# Fitting a helical minibinder to a bacterial regulator

A tyrosine sits partway along one helix of this target, with phenylalanines and acidic side chains nearby. The target is a putative transcription regulator protein from Hyphomicrobiales, possibly just one domain of it, and the binder was a 70-residue miniprotein. Every structure and outcome here was computed, and none was measured.

Target sequence: MSERTENKDASGTSMETGPQGQGGDLDDFLCFAVYEANLAFNHLYRSLLEELGLTYPQYLVMTLLWRRNERTVKDIGDALSLEYNTLTPMIKRLEAMELVSRIRDTQDQRVVNVCLTARGSALREKAAAIPQCVAEASGLTDKAFEDLKSALDTLRSNLKSTGDRS

Starting binder: MDRLWDQQEELVQKLQEMQRNYDGSGASRRAFLKAFALLIRVTPRLEMAQITGEVDEAEVDRFQAEADAL

This is the structural model for those sequences.
Amino acid sequence: MSERTENKDASGTSMETGPQGQGGDLDDFLCFAVYEANLAFNHLYRSLLEELGLTYPQYLVMTLLWRRNERTVKDIGDALSLEYNTLTPMIKRLEAMELVSRIRDTQDQRVVNVCLTARGSALREKAAAIPQCVAEASGLTDKAFEDLKSALDTLRSNLKSTGDRS
Amino acid sequence: MDRLWDQQEELVQKLQEMQRNYDGSGASRRAFLKAFALLIRVTPRLEMAQITGEVDEAEVDRFQAEADAL
């Protein structure tokens, strides 16, 4: 038992020093821990992507197209949570690198489709080891990885629900 | 863009040290949150630079001055 307590207000409902006795400072550290983990992923990807000549956001666009070619700029923006004005210069840069082409939709010329070029398709092979490299660098078993992702999904959902009420 | 990467890493290292040295005081908490707020401002600029290829060097200079003052 220990000790250090104390006690107690007159109501008799004093909070115990159990797992939830931690102060608000630990919430700041959790927020930083999540943020720092994301930055660590970004630094790892910077290193792995240097040989491909891609930044991480550019790599994310390429992964979407490698899974399913021919996506609208809107689809890419929705998938990456990026605004159209932010995404457009990135797509133009990928086009200048000859990795994608922008093609106006024949049915609706306000719609722009983004498609892999032959060079963009071929780049997939140079990128093929990246997911395994990331998994190995994480040091997580498949189960630990799944558990962490689930916990982060839950955290994000709970935080988003609270923010929507404001 | 290399300056923004360096600034982000510098701020992460400062925050890690502040966490290790954290004493529970209001001053310690304010210092931590001030550094974290700066990291949160630097990071989107680095992300945008990776998207556009462009960097606002005057803004990077201001970030560095704030980081040096921590």

In the starting model, the binder's first helix ran from target Arg46 past Glu36 to Phe29. Its second helix began at target Asp25 and Asp28, crossed Phe32 and Tyr35, and reached Thr55 and Pro57. In each trial, a script made substitutions in the incumbent, the best design so far, and the result was compared with that incumbent. Substitutions always refer to the binder.

## Trial 1: L39T and G53Q

Binder Leu39 lay against target Tyr35 and Leu39, while Gly53, in a loop, only grazed target Arg93. The variant underperformed in silico. Gln53 gained a hydrogen bond to Arg93, but Thr39 reached only Tyr35, and contacts along the first helix rearranged. Threonine's shorter, more polar side chain may have covered this hydrophobic patch less well.

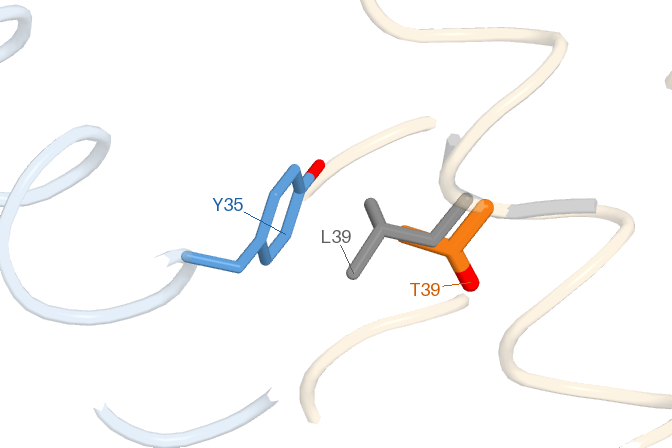
L39T beside target Tyr35, with the old binder laid onto the new pose; in the close-ups, old side chains are gray, new ones orange and target residues blue. Throughout, dashed lines are the polar contacts of just the one model drawn; the text counts only contacts that most of the models share.

## Trial 2: W5Y and Y22A

Binder Trp5 rested on target Asn42, His43 and Arg46. Binder Tyr22 hydrogen-bonded to target Asp25 and touched Phe29. Predicted binding was far weaker, and the model could not place the binder reliably. Shrinking aromatic side chains at both ends of the first helix may have loosened its hold.

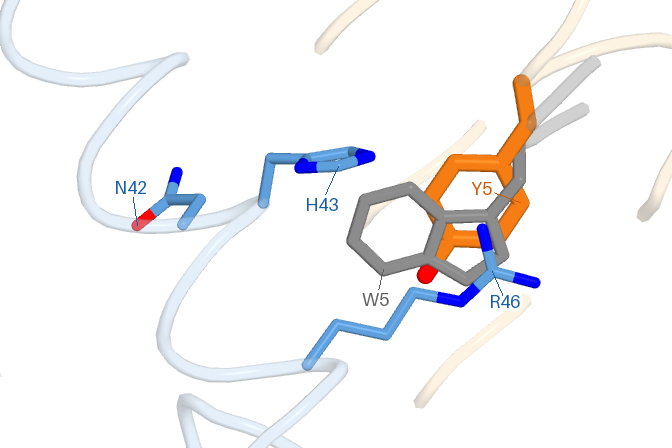
W5Y with target Asn42, His43 and Arg46.

## Trial 3: Q16R and Q19L

Binder Gln16 touched target Phe32 and hydrogen-bonded to Glu36, while Gln19 leaned on target Phe29. The prediction was essentially unchanged, so the incumbent stayed. Arg16 formed a salt bridge with Glu36, and Leu19 extended to target Phe32. These plausible additions brought no net benefit.

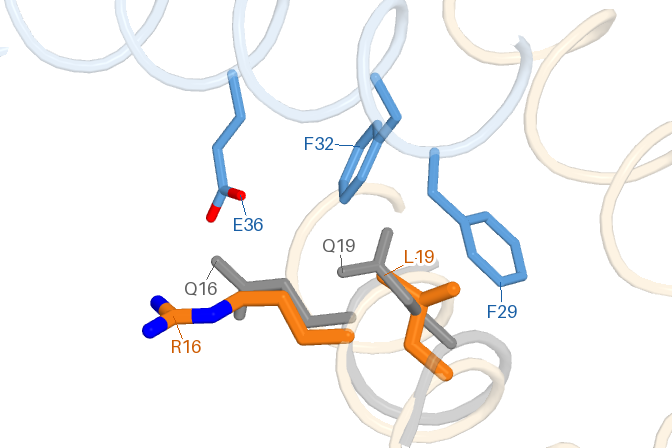
Q16R and Q19L with target Phe29, Phe32 and Glu36.

## Trial 4: Q8M and T52W

Binder Gln8 touched target Leu39 and hydrogen-bonded to His43, and Thr52 made a backbone hydrogen bond with target Arg93. The pair was expected to reduce affinity. Met8 kept the leucine contact and Trp52 found target Pro89, but both hydrogen bonds disappeared. The added hydrophobic surface apparently did not repay their loss.

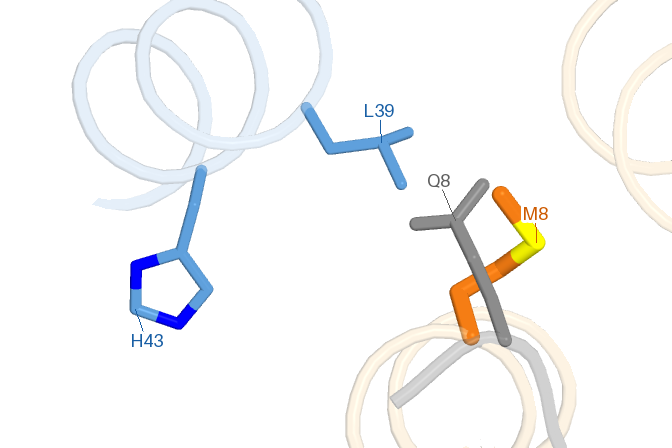
Q8M with target Leu39 and His43.

## Trial 5: L39V and Q50P

Binder Leu39 spanned target Tyr35 and Leu39. Binder Gln50 sat against target Thr55 and Pro57, with a backbone hydrogen bond to the threonine. This design came out behind in the prediction. Val39, like threonine before it, reached only Tyr35, and Pro50 scarcely met Thr55. Binder Asp2 also lost its salt bridge to target Arg46. Both valine's short reach and proline's tendency to distort helices could have contributed.

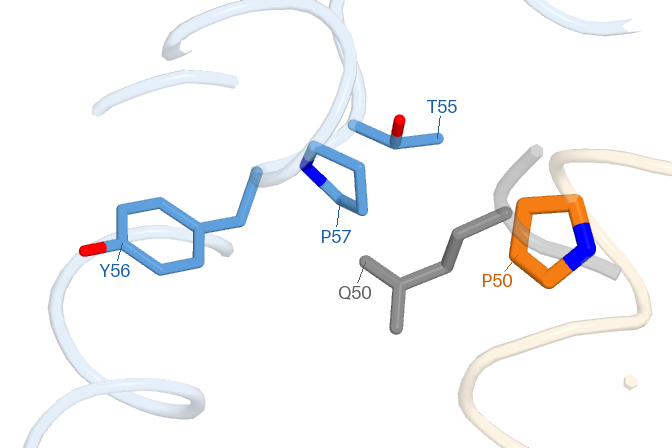
Q50P with target Thr55, Tyr56 and Pro57.

## Trial 6: F32V and Q50M

Binder Phe32 nestled against target Phe29 and Phe32, and Gln50 lay beside target Thr55 and Pro57. The substitutions were expected to hurt badly, and no trustworthy pose emerged. Valine cannot fill the space of a phenyl ring, which makes the aromatic cluster a likely casualty, although Met50 may share the blame.

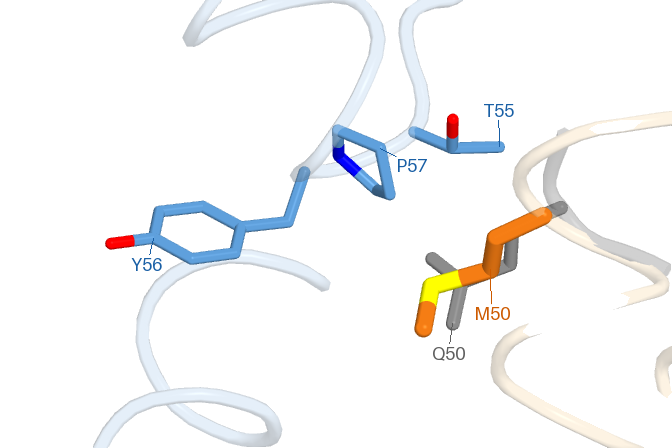
Q50M with target Thr55, Tyr56 and Pro57.

## Trial 7: F32M and I51W

Binder Phe32 met the same target phenylalanines, while Ile51 contacted target Pro57, Thr86 and Met90. Predicted binding was weaker. Met32 still touched both rings, and Trp51 exchanged Thr86 for target Leu82. Binder Leu33 lost touch with target Asp28. A flexible methionine may be an imperfect stand-in for a ring, or tryptophan may have been too bulky.

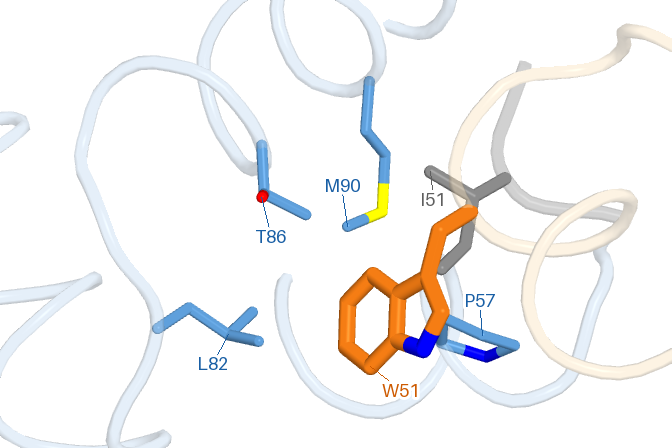
I51W with target Pro57, Leu82, Thr86 and Met90.

## Trial 8: Q16K and F36L

Binder Gln16 hydrogen-bonded to target Glu36, and Phe36 lay across target Cys31, Phe32 and Tyr35. The variant fell far behind in the prediction, with no dependable placement on the target. Arginine had already been tolerated at position 16, so suspicion falls more on losing the central ring than on adding a positive charge.

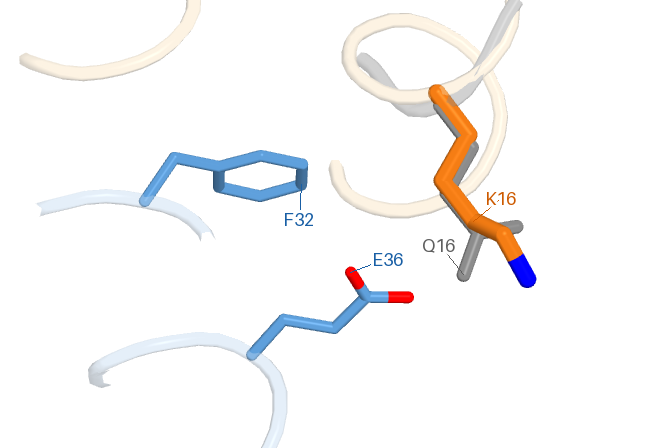
Q16K with target Phe32 and Glu36.

## Trial 9: Q19M and L33M

Binder Gln19 touched target Phe29, and Leu33 touched target Asp28. The design performed about as well as the incumbent in silico and was not kept. Met33 preserved its contact, while Met19 also reached target Phe32. As with leucine, extra hydrophobic contact from position 19 came with no evident gain.

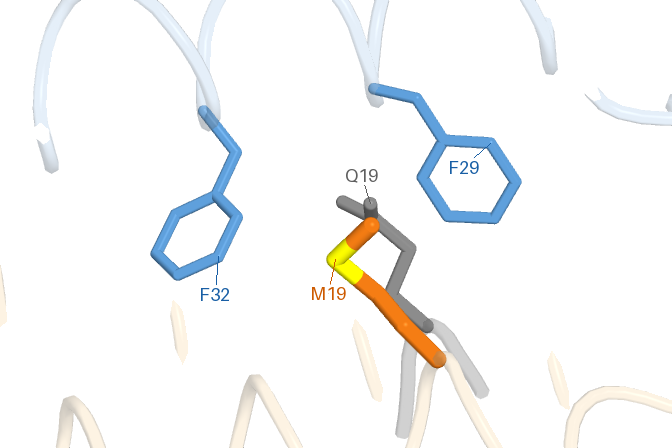
Q19M with target Phe29 and Phe32.

## Trial 10: Q19E and M48D

Binder Gln19 rested on target Phe29, while Met48 only brushed target Thr86. The variant outperformed the incumbent in silico and replaced it. Glu19 stayed on Phe29, and Asp48 made no lasting contact with the target. The contacts do not explain the improvement.

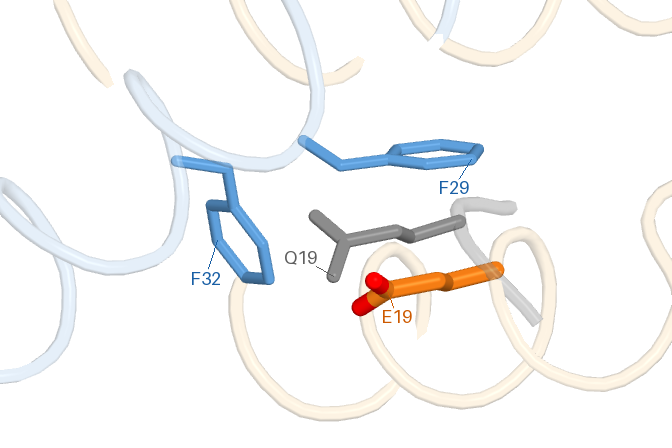
Q19E with target Phe29 and Phe32.

## Trial 11: Y22N and G26S

Binder Tyr22 reached from the loop between the helices to target Asp25 and Phe29, whereas Gly26 had no stable contact. These changes were expected to hurt. Asn22 retained Phe29 but lost Asp25, hydrogen bond included, and Ser26 added no contact. Asparagine was probably too short to serve both partners.

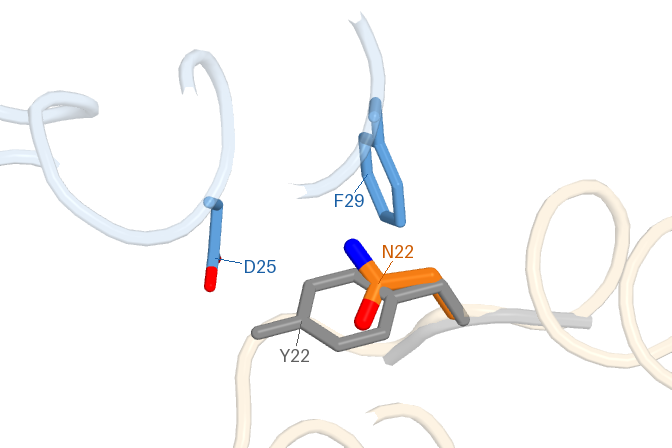
Y22N with target Asp25 and Phe29.

## Trial 12: G24Y and E47W

Neither binder Gly24, in that loop, nor Glu47, on the second helix, consistently touched the target. The pair was expected to enhance affinity, and both substitutions were carried forward. Tyr24 settled against target Gly21 and Asp25, and Trp47 against target Pro57. Aromatic rings often pack well on proline and glycine, and these likely extended the interface at opposite ends.

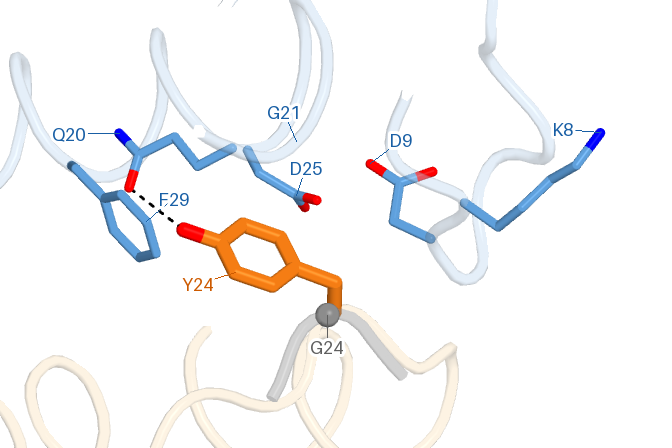
G24Y with nearby target residues, including Gly21, Asp25 and Phe29.

## Trial 13: M1Q and W47V

Binder Met1 grazed target Thr55, and the newly installed Trp47 lay on target Pro57. Predicted binding was much weaker. Gln1 remained just as marginal, but Val47 no longer held any steady target contact. That points toward the lost tryptophan, though it was not changed alone.

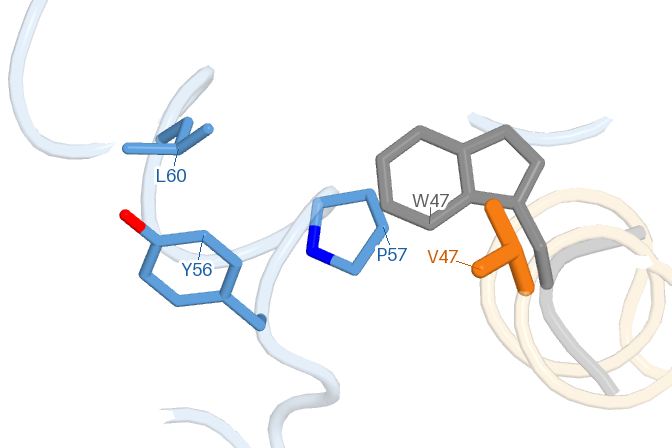
W47V with target Tyr56, Pro57 and Leu60.

## Trial 14: Q16S and Y24L

Binder Gln16 contacted target Phe32 and Glu36, and Tyr24 covered target Gly21 and Asp25. The design underperformed by a wide margin in silico. Ser16 kept the hydrogen bond to Glu36 but gave up the packing, while Leu24 hardly reached Asp25. Binder Ile40 also lost target Tyr35. Side-chain reach seems to have mattered, at one position or both.

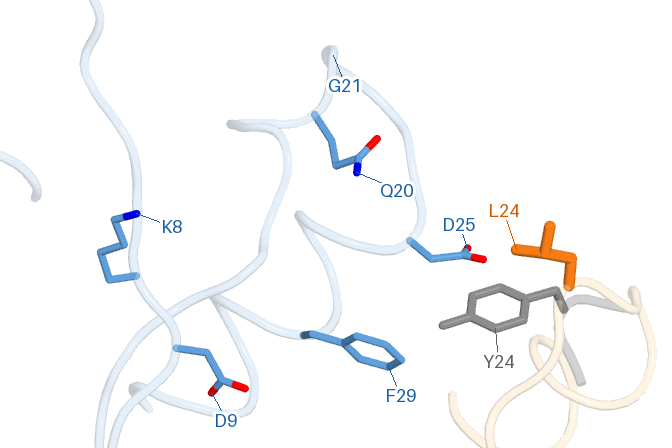
Y24L with nearby target residues, including Gly21, Asp25 and Phe29.

## Trial 15: Q16R and P44K

Binder Gln16 lay on target Phe32 and hydrogen-bonded to Glu36. Pro44, within the second helix, had no regular target partner. This variant came out ahead in the prediction and became the incumbent. Arg16 kept the packing and formed a salt bridge with Glu36, while Lys44 remained off the interface. Q16R had been part of a neutral pair in trial 3, so the bridge cannot simply take the credit. Removing a proline may also have steadied the helix.

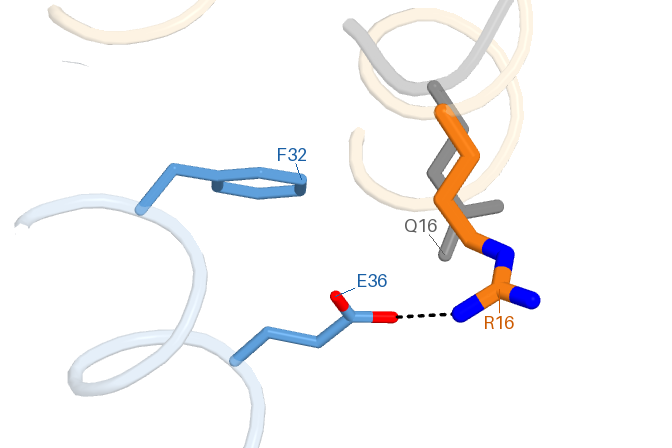
Q16R with target Phe32 and Glu36.

## Trial 16: Y22F and F32Y

Binder Tyr22 hydrogen-bonded to target Asp25, and binder Phe32 now touched target Asp28, Phe29 and Phe32. Removing a hydroxyl from one ring and adding it to the other was expected to reduce affinity sharply. Phe22 lost Asp25. Tyr32 shifted to target Leu26 and Phe29, and both it and binder Arg16 lost target Phe32. A hydroxyl appears to suit the aspartate better than the aromatic cluster.

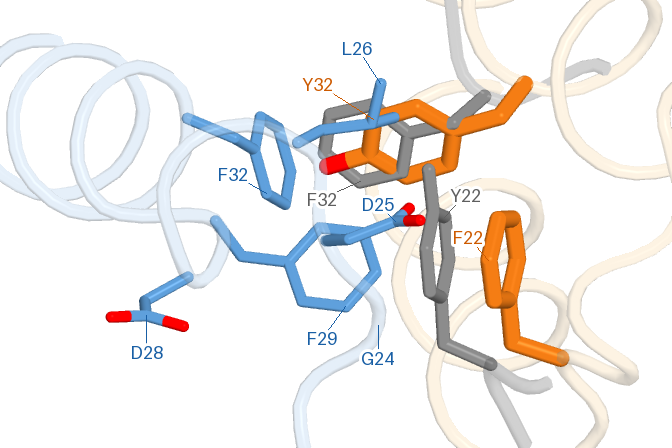
F32Y and Y22F with target residues including Asp25, Leu26, Asp28, Phe29 and Phe32.

## Trial 17: V12A and L15Y

On the first helix, binder Val12 touched target Glu36 and Leu15 touched target Phe32. The variant finished well behind in the prediction. Ala12 only skimmed target Leu39. Tyr15 kept target Phe32, but binder Arg16 lost it, and both loop tyrosines lost their packing on target Asp25. A gap beside an oversized ring may have shifted the helix.

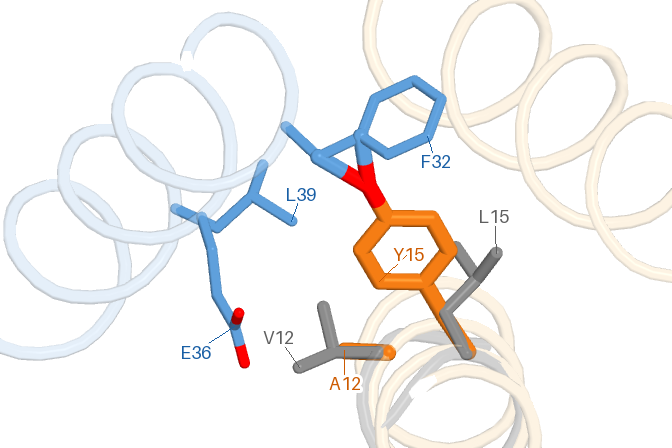
L15Y and V12A with target Phe32, Glu36 and Leu39.

## Trial 18: Y24F and Q50E

Binder Tyr24 rested on target Asp25, and Gln50 still made its backbone hydrogen bond with target Thr55. Predicted binding was weaker. Phe24 kept Asp25 and added target Phe29, while Glu50 stayed against Thr55 and Pro57 without the hydrogen bond. Losing that bond is a plausible cause, though the missing tyrosine hydroxyl could matter too.

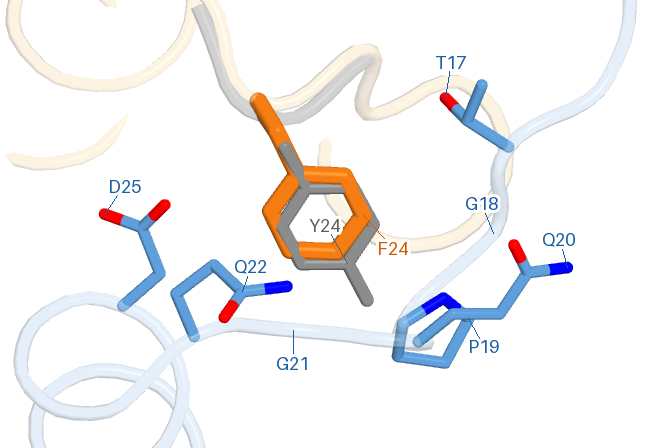
Y24F, with the old binder laid onto the new pose, near target residues including Gly21 and Asp25.

## The best design

The design from trial 15 was the overall best, carrying Q16R, Q19E, G24Y, P44K, E47W and M48D. It far outperformed the starting binder in silico, and its interface was predicted with confidence.

Final binder: MDRLWDQQEELVQKLREMERNYDYSGASRRAFLKAFALLIRVTKRLWDAQITGEVDEAEVDRFQAEADAL

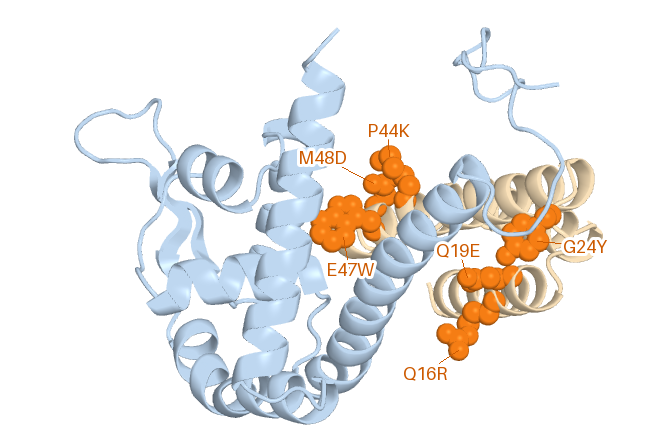
The final complex, with the target pale blue, the binder pale orange and side chains that differ from the start as orange spheres.

## What this target wants

Because substitutions came in pairs, the preferences at individual positions are inferences. At the center, the predictions favor phenylalanines at binder positions 32 and 36, against target Phe29, Phe32 and Tyr35. Around them, they favor leucines at 15 and 39, valine at 12, and a long side chain such as arginine at 16 that can lie on target Phe32 while pairing with Glu36.

Near target Asp25, they favor binder Tyr22, with its hydrogen-bonding hydroxyl, and Tyr24. Binder Arg29, never varied, formed salt bridges with target Asp25 and Asp28. At the other end, they favor Trp5 against target His43 and Arg46, Trp47 against target Tyr56 and Pro57, and keeping Gln50 and Ile51 beside that same proline.

The predictions argue against shrinking these side chains, adding a hydroxyl at binder position 32, enlarging positions 15 or 51, or trading away hydrogen bonds for hydrophobic bulk. Extra contact was not always rewarded, as position 19 showed. The models favored a preserved aromatic core, with further rings where the binder had left nearby target surface unused.